Engineer: A tryptophan sits in a loop of our target, gamma-glutamylcyclotransferase, beneath the binder's fourth helix.

The target sequence is: MSQYPLFVYGTLRPGSDNYPRYFAGRVQHEERATLTGAALYTEGVYPYLTIEPGLCQPFERVIGTLVYPAPEHYAAVLRDVDELEDYVVGRSTNWYERVVQRVDTLHGHVEAYVYVAGTQVIEMINNGQMMRVQSEEWHASA

The starting minibinder is: MLEELRKYLSDESYEKLKKLFERHPELYDEFLDVVEKNRDKSDERKVVRKVLILMLKYPDISYKDIHEFLQAFQNVLKRRRE

The two are predicted to dock like this:
């Protein structure tokens, strides 16, 4: 059974608002990572990552963090993060979908869970209702 | 609520927001209702989403203005939790 690390790029990153509640004391390793062929969009407050070909160029990338939950905490961490992202398997109205993507690290490629923009958010992007984040890396307002 | 939002908006943006609520007083009433009904929720994302959906019903509001308003609103929510 695969225990993929989590590629986080928003409020769950180390130093961000949600990291302490969801990750502190539960992580064995973290490292910087990059997802190529991806872009960030936002409604002004939260980032939404997409890999849709029409919404990003193949050379564009998102910088984030790979978080490796300790094995004894993995199931609880994944459950808690799914709950934060309001991800429900099979539900059509998810704002985020949990998918597996290959991300790049200093030590090679790693398969990781990523919470990407769900169909509803993709529709908003296509309708011009989300703004493209110009930076490769999300920075929340201080 | 307007006074709280002012702290996170430029004078120009605040005046635009006041004119928006004067133009759509029902929007301000509905916004306050969303805030009150979600006062005790710890998950700010769901509240921000509800407000976004509400504002999208008004096609005369630019997305730039919506996004700026949401940023100010999130800061108010963070301040109220402290």
């Amino acid at each position: 059974m695969s225990q993929y690390p989590l590629f986080v790029y928003g409020t769950l990153r180390p130093g961000s608002d949600n990291y302490p509640r969801y990750f502190a004391g539960r992580v064995q390793h973290e490292e910087r990572a990059t997802l190529t062929g991806a872009a960030l969009y936002t409604e002004g407050v939260y980032p939404y990552l997409t890999i849709e070909p029409g919404l990003c160029q193949p050379f564009e990338r998102v910088i984030g963090t790979l978080v490796y939950p300790a094995p004894e905490h993995y199931a609880a961490v994944l459950r808690d993060v799914d709950e934060l992202e309001d991800y429900v398997v099979g539900r059509s109205t998810n704002w985020y979908e949990r998918v597996v993507q290959r991300v790049d690290t200093l030590h090679g490629h790693v398969e990781a869970y990523v919470y990407v923009a769900g169909t509803q958010v993709i529709e908003m992007i296509n309708n011009g209702q989300m703004m493209r984040v110009q930076s490769e890396e999300w920075h929340a307002s201080a | 609520m307007l006074e709280e939002l002012r702290k996170y908006l430029s004078d120009e943006s605040y005046e635009k927001l006041k004119k928006l609520f004067e133009r759509h007083p029902e929007l301000y009433d509905e916004f306050l209702d969303v805030v009150e009904k979600n006062r005790d929720k710890s998950d700010e994302r769901k509240v921000v989403r509800k407000v976004l959906i509400l504002m999208l019903k008004y096609p005369d509001i630019s997305y730039k203005d919506i996004h700026e308003f949401l940023q100010a609103f999130q800061n108010v929510l963070k301040r109220r939790r402290e």

How do they meet?

Analyst: Binder helices 4 and 5 cover target Trp95, the Glu43 to Tyr46 loop and the Gly128 to Met131 loop. All structures and binding effects here are computed, with no experimental measurements. Substitutions are always in the binder, and each mutant is compared with the template, the best design so far.

Engineer: What do Glu44→Leu, Arg45→Glu, Arg49→His and Leu70→Phe do?

Analyst: The set is disfavored by the calculation, with no reliable pose. Binder Arg45 hydrogen-bonds to target Thr11 and forms a salt bridge with target Glu85, which a glutamate would probably repel. Still, any of the substitutions could contribute.

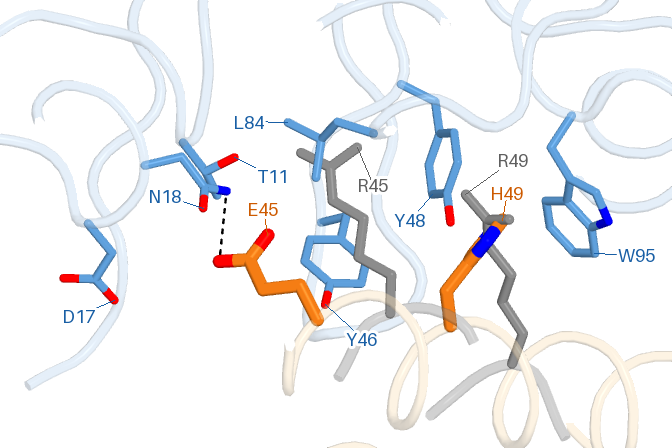
Arg45→Glu and Arg49→His near target Thr11, Tyr46 and Trp95, with old side chains gray, new ones orange and target residues blue. In every panel, a dashed line is a polar contact in that particular model; only those that persist from model to model count as bonds in the text.

Engineer: And Leu70→Met alone?

Analyst: It is strongly disfavored, and the binder cannot be placed confidently. Leucine in helix 5 rests against target Glu43. Methionine is also hydrophobic, so the branched shape may be what matters.

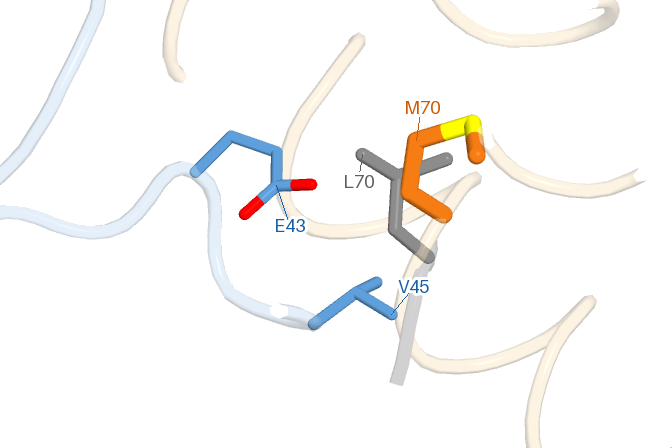
Leu70→Met beside target Glu43 and Val45.

Engineer: How about Arg45→Glu with His67→Phe?

Analyst: The calculation strongly disfavors them and yields no dependable pose. Besides reversing the charge near target Glu85, this removes the histidine ring that hydrogen-bonds to the target's Gln129 backbone.

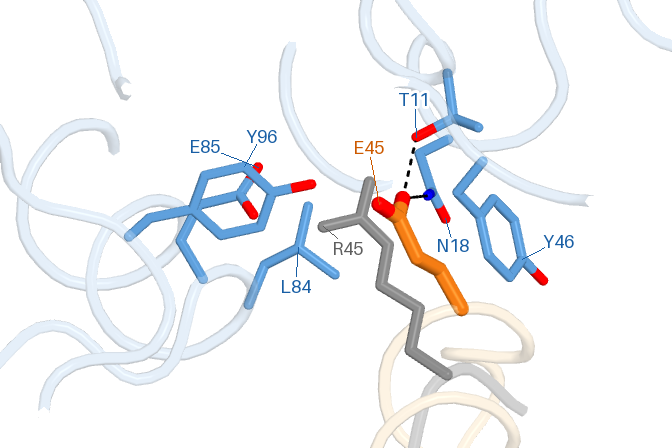
Arg45→Glu near target Thr11, Tyr46 and Glu85.

Engineer: Take Glu44→Val, Val48→Glu, Leu52→Phe and Tyr63→Trp.

Analyst: That mutant is heavily disfavored, its placement uncertain. Binder Val48 lies against target Val45 and Tyr46, plausibly a poor place for a charge, though the larger rings at 52 and 63 could also matter.

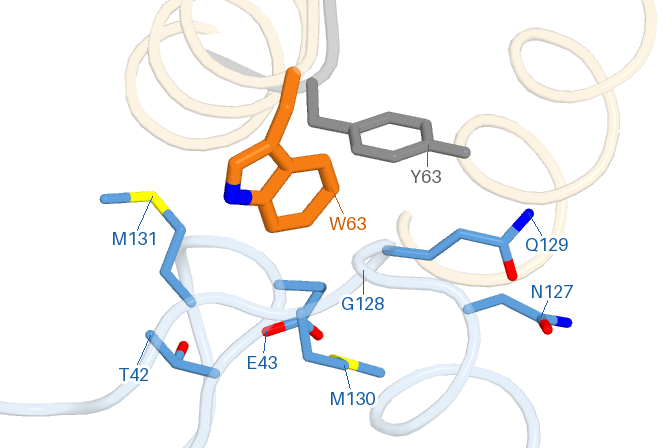
Tyr63→Trp, overlaid on the earlier pose, near target Gly128 and Gln129.

Engineer: What about Ile53→Glu and Leu70→Gln?

Analyst: They are strongly disfavored, with no trustworthy pose. Both make hydrophobic positions polar: Ile53 grazes target Trp95 and Met124, while Leu70 covers target Glu43.

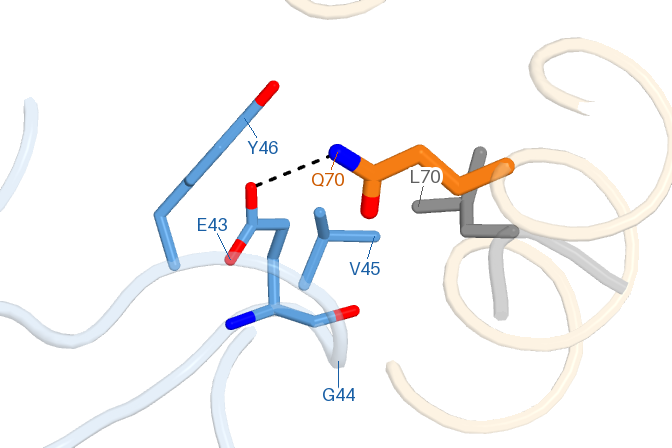
Leu70→Gln beside target Glu43, Gly44 and Val45.

Engineer: And Asp43→Val, His67→Asn, Leu70→Phe and Gln74→Tyr?

Analyst: The calculation disfavors these by a wide margin and settles on no pose. Binder positions 67, 70 and 74 line helix 5 along target Glu43 and Val45, so reshaping them together may spoil that fit.

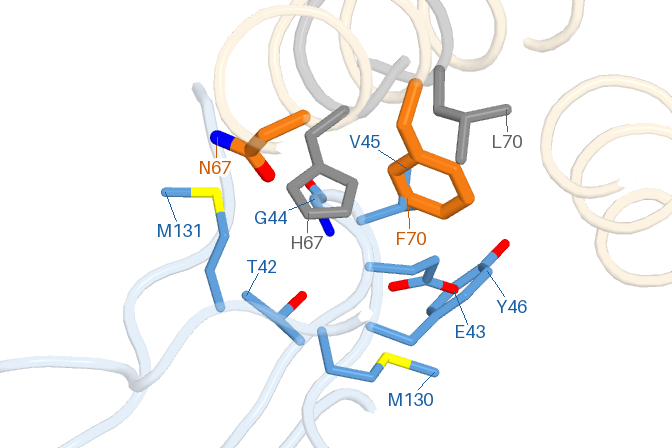
His67→Asn and Leu70→Phe, overlaid on the earlier pose, near target Glu43 and Met131.

Engineer: How do Glu44→His, Arg45→Lys, Val48→Ile and Leu56→Val fare?

Analyst: They are favored by the calculation and become the template. Lys45 keeps the salt bridge to target Glu85, trading the Thr11 hydrogen bond for a backbone one with Tyr46. The larger Ile48 also reaches target Glu43, while binder Leu52 and Ile53 settle onto target Met124 and Trp95, respectively. Closer packing may explain the gain, but no substitution is isolated.

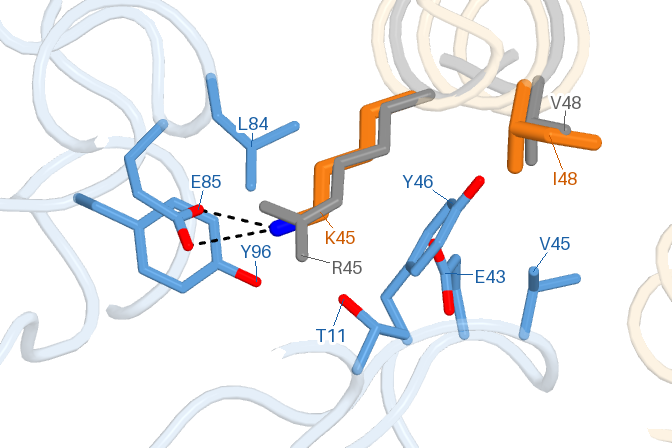
Arg45→Lys and Val48→Ile near target Glu43, Tyr46 and Glu85.

Engineer: What does Gln74→His do?

Analyst: It is favored and carried forward. Histidine keeps the helix 5 contact with target Val45 and adds a hydrogen bond to Tyr46, apparently outweighing a lost salt bridge between binder Lys78 and target Asp17.

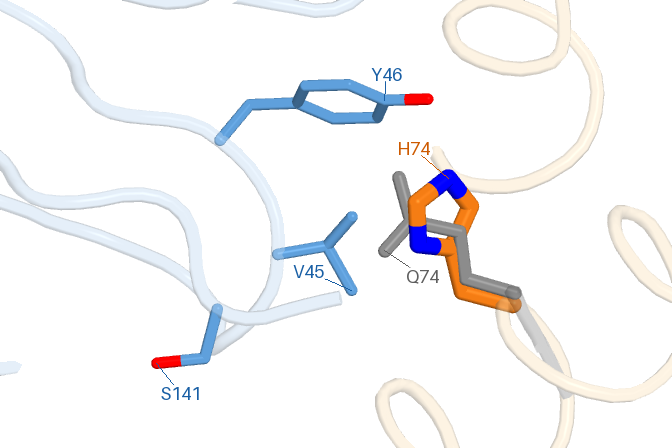
Gln74→His beside target Val45 and Tyr46.

Engineer: And Tyr63→Arg with Arg81→Asn?

Analyst: The calculation disfavors the pair. Tyrosine in helix 5 lies against target Gly128 and Gln129. Arginine hydrogen-bonds to the Gly128 backbone and reaches Met131, but may replace the ring's packing poorly. Binder position 81 makes no lasting contact either way.

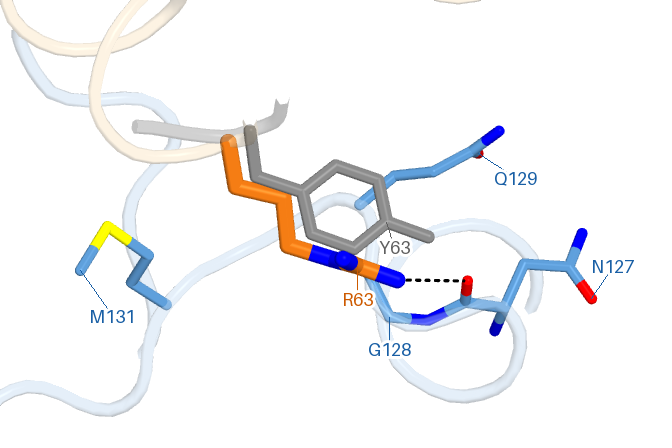
Tyr63→Arg near target Gly128, Gln129 and Met131.

Engineer: Suppose Tyr63→Arg comes with Leu52→Phe.

Analyst: The calculation is about neutral, so the template stays. Phenylalanine keeps leucine's contacts with target Glu43, Trp95 and Met124 and extends to Gln129 and Met130. Binder Gln71, meanwhile, loses its packing against target Gly44.

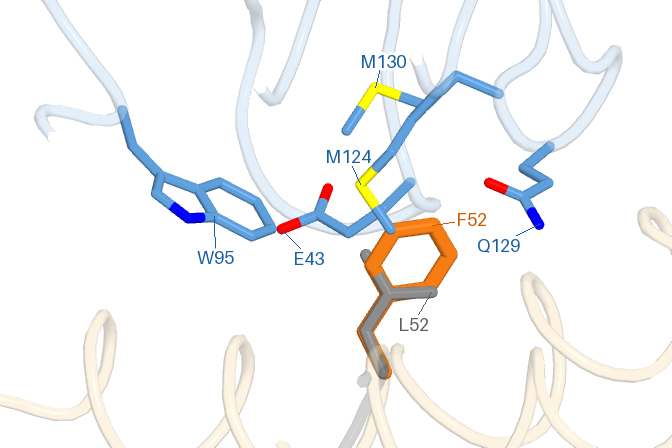
Leu52→Phe among target Glu43, Trp95, Met124 and Met130.

Engineer: And Tyr63→Arg by itself?

Analyst: It is disfavored. Arginine bonds to the target's Gly128 backbone and touches Met131, but loses tyrosine's packing on Gly128 and Gln129. This suggests that Phe52 offsets a cost in the previous mutant.

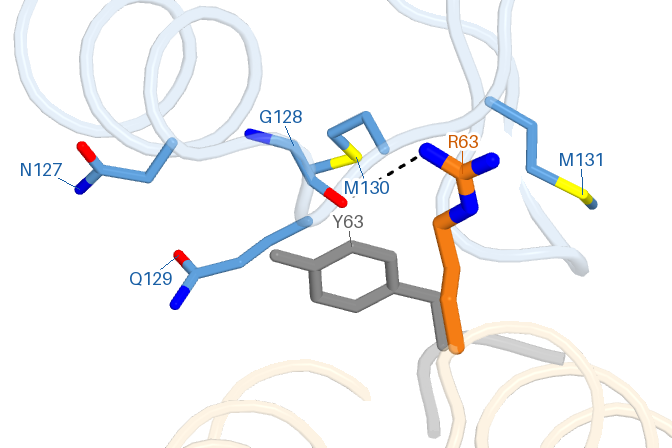
Tyr63→Arg beside target Gly128, Gln129 and Met131.

Engineer: What about Phe31→Leu and Ser42→Lys?

Analyst: The calculation favors them, and both enter the template. Position 31 in helix 3 has no steady target contact, and loop position 42 only brushes target Arg21, a like charge for lysine. The benefit may be indirect: binder Asp43 now packs against target Leu84, and binder Tyr63 hydrogen-bonds to target Gln129.

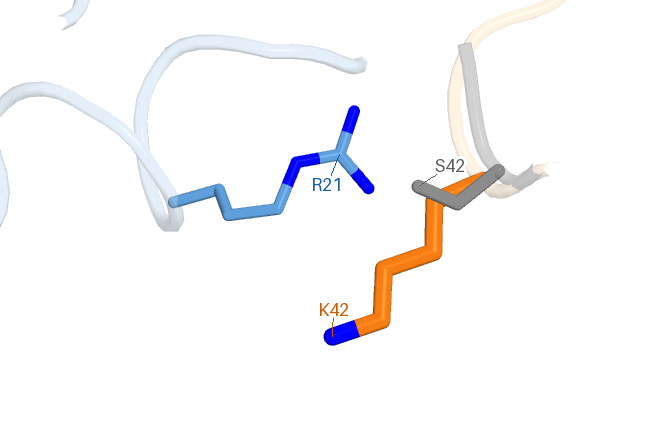
Ser42→Lys near target Arg21.

Engineer: How do Val56→Trp and Tyr63→Ser compare?

Analyst: They are strongly disfavored. Trp56 adds a hydrogen bond to target Gln129, and Ser63 one to the Gly128 backbone. However, tyrosine's packing and hydrogen bond disappear, and binder Ile48 leaves target Glu43. New polar contacts seem not to repay those losses.

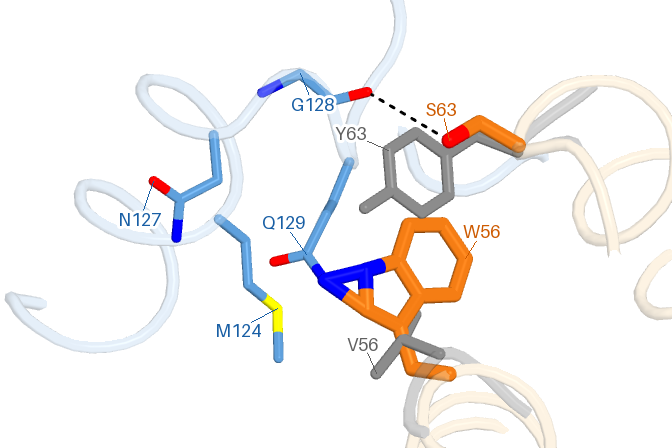
Val56→Trp and Tyr63→Ser near target Met124, Gly128 and Gln129.

Engineer: And Tyr63→Thr with Asn75→Trp?

Analyst: These are neither favored nor disfavored, and are not kept. Threonine bonds to the target's Gly128 backbone while still packing against Gln129, and Trp75 just grazes target Ala142. The ring at 63 thus looks replaceable in some combinations.

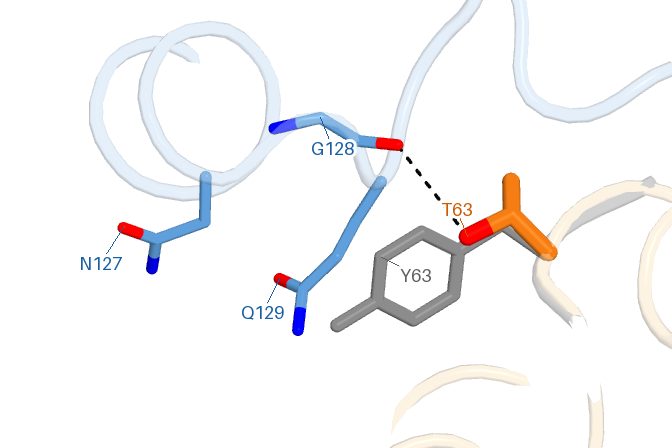
Tyr63→Thr beside target Gly128 and Gln129.

Engineer: What happens with Ile53→Pro?

Analyst: The calculation strongly disfavors it and finds no reliable pose. Isoleucine rests on target Trp95. Proline removes that side chain and, lacking a backbone NH, probably distorts helix 4.

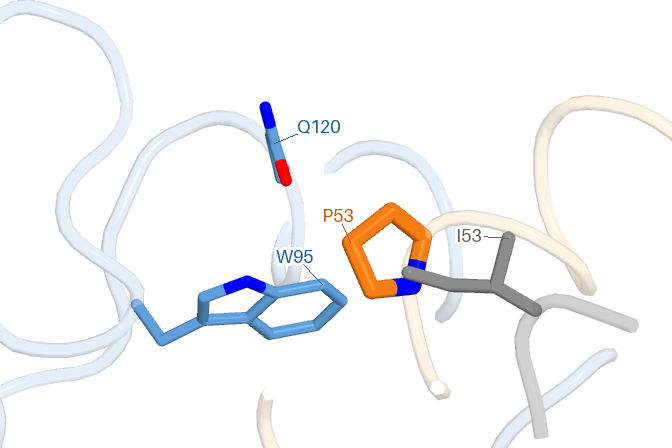
Ile53→Pro near target Trp95 and Gln120.

Engineer: And Ile53→Asn?

Analyst: It is disfavored, though less severely. Asparagine only skims target Trp95 and Met124, suggesting that the tryptophan's ring prefers a hydrophobic partner.

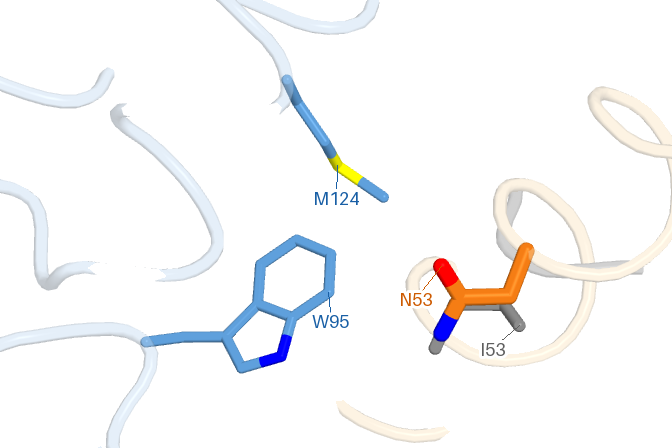
Ile53→Asn near target Trp95 and Met124.

Engineer: What about Leu17→Val with Asp29→Glu?

Analyst: Both join the template, since the pair is favored by the calculation. They sit in helices 2 and 3, without steady target contacts. Binder Asp43 gains a hydrogen bond to target Asn18, but the contacts do not explain how.

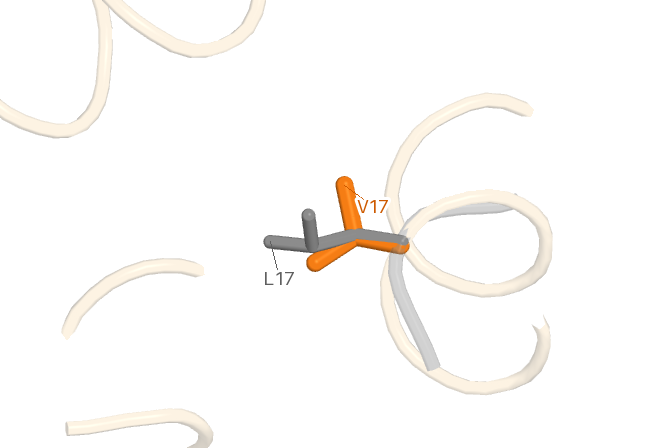
Leu17→Val, with no target residue close enough to draw.

Engineer: And Tyr63→Arg with Glu68→Lys?

Analyst: That pairing is heavily disfavored. Arginine again swaps packing on target Gly128 for a hydrogen bond to its backbone. Binder position 68 has no stable contact before or after, leaving the size of the drop unexplained.

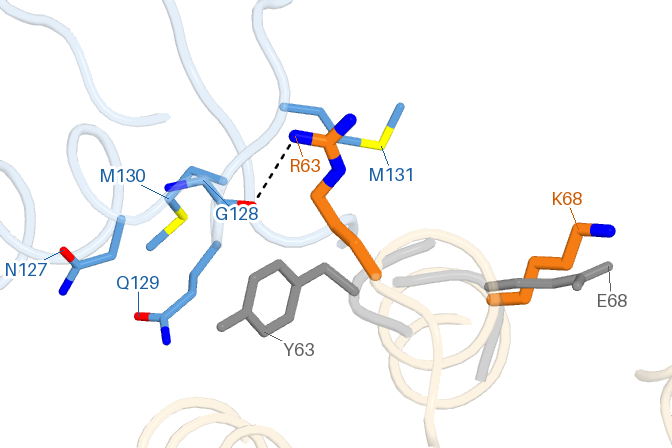
Tyr63→Arg and Glu68→Lys, with target Gly128, Gln129 and Met131.

Engineer: How about Asp43→Leu, His44→Thr, Arg49→Phe and His67→Phe?

Analyst: The calculation strongly disfavors them. Phe49 spreads from target Trp95 onto Gln120, Val121 and Met124, but forfeits arginine's salt bridge to Asp86. Leu43 loses the hydrogen bond to target Asn18, and Phe67 the one to the target's Gln129 backbone. Extra hydrophobic contact apparently cannot replace these polar links together.

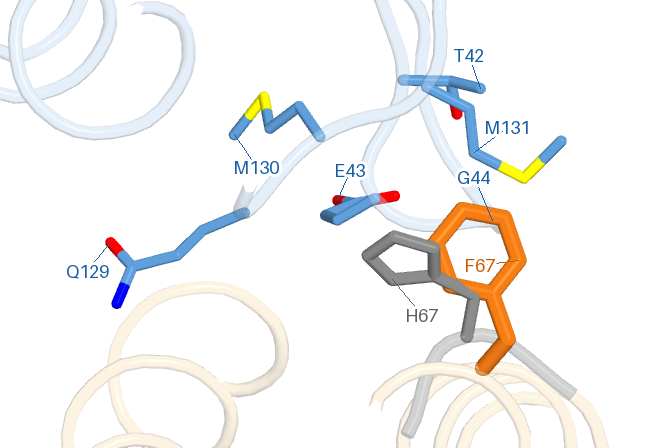
His67→Phe among target Glu43, Gly44 and Met131.

Engineer: Which design is best overall?

Analyst: The template that emerges from Leu17→Val and Asp29→Glu. It also carries Phe31→Leu, Ser42→Lys, Glu44→His, Arg45→Lys, Val48→Ile, Leu56→Val and Gln74→His. The calculation strongly favors it over the start and predicts its interface confidently.

Its sequence is: MLEELRKYLSDESYEKVKKLFERHPELYEELLDVVEKNRDKKDHKKVIRKVLILMVKYPDISYKDIHEFLQAFHNVLKRRRE

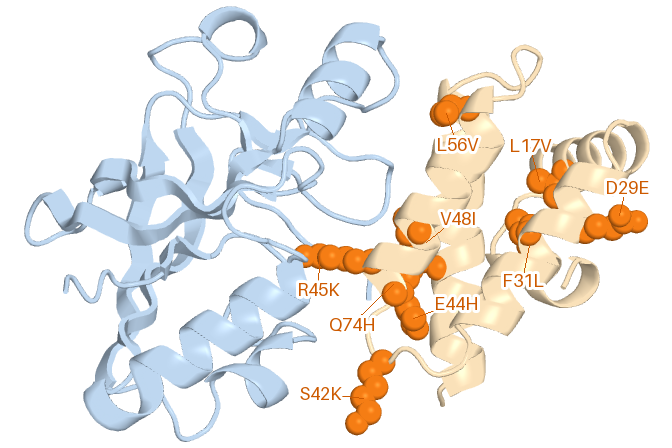
The final complex, target pale blue and binder pale orange, with side chains that differ from the start as orange spheres.

Engineer: So what does this target want?

Analyst: The predictions favor hydrophobic side chains along binder helix 4: Ile48 against target Val45 and Tyr46, Leu52 and Ile53 on Trp95, and Val56 by Met124 and Gln129. Beside them, positive charges at binder 45 and 49 pair with target Glu85 and Asp86, and binder Asp43 bonds to target Asn18.

On helix 5, they favor Leu70 against target Glu43, Tyr63 over Gly128 and Gln129, and hydrogen-bonding side chains: His67 to the target's Gln129 backbone, Gln71 to its Gly44 backbone and His74 to its Tyr46.

Single substitutions argue against proline or asparagine at 53, methionine at 70 and arginine at 63. With less certainty, since the evidence comes from combinations, the predictions also discourage acids at 45 or 48 and trading the polar links for hydrophobic bulk.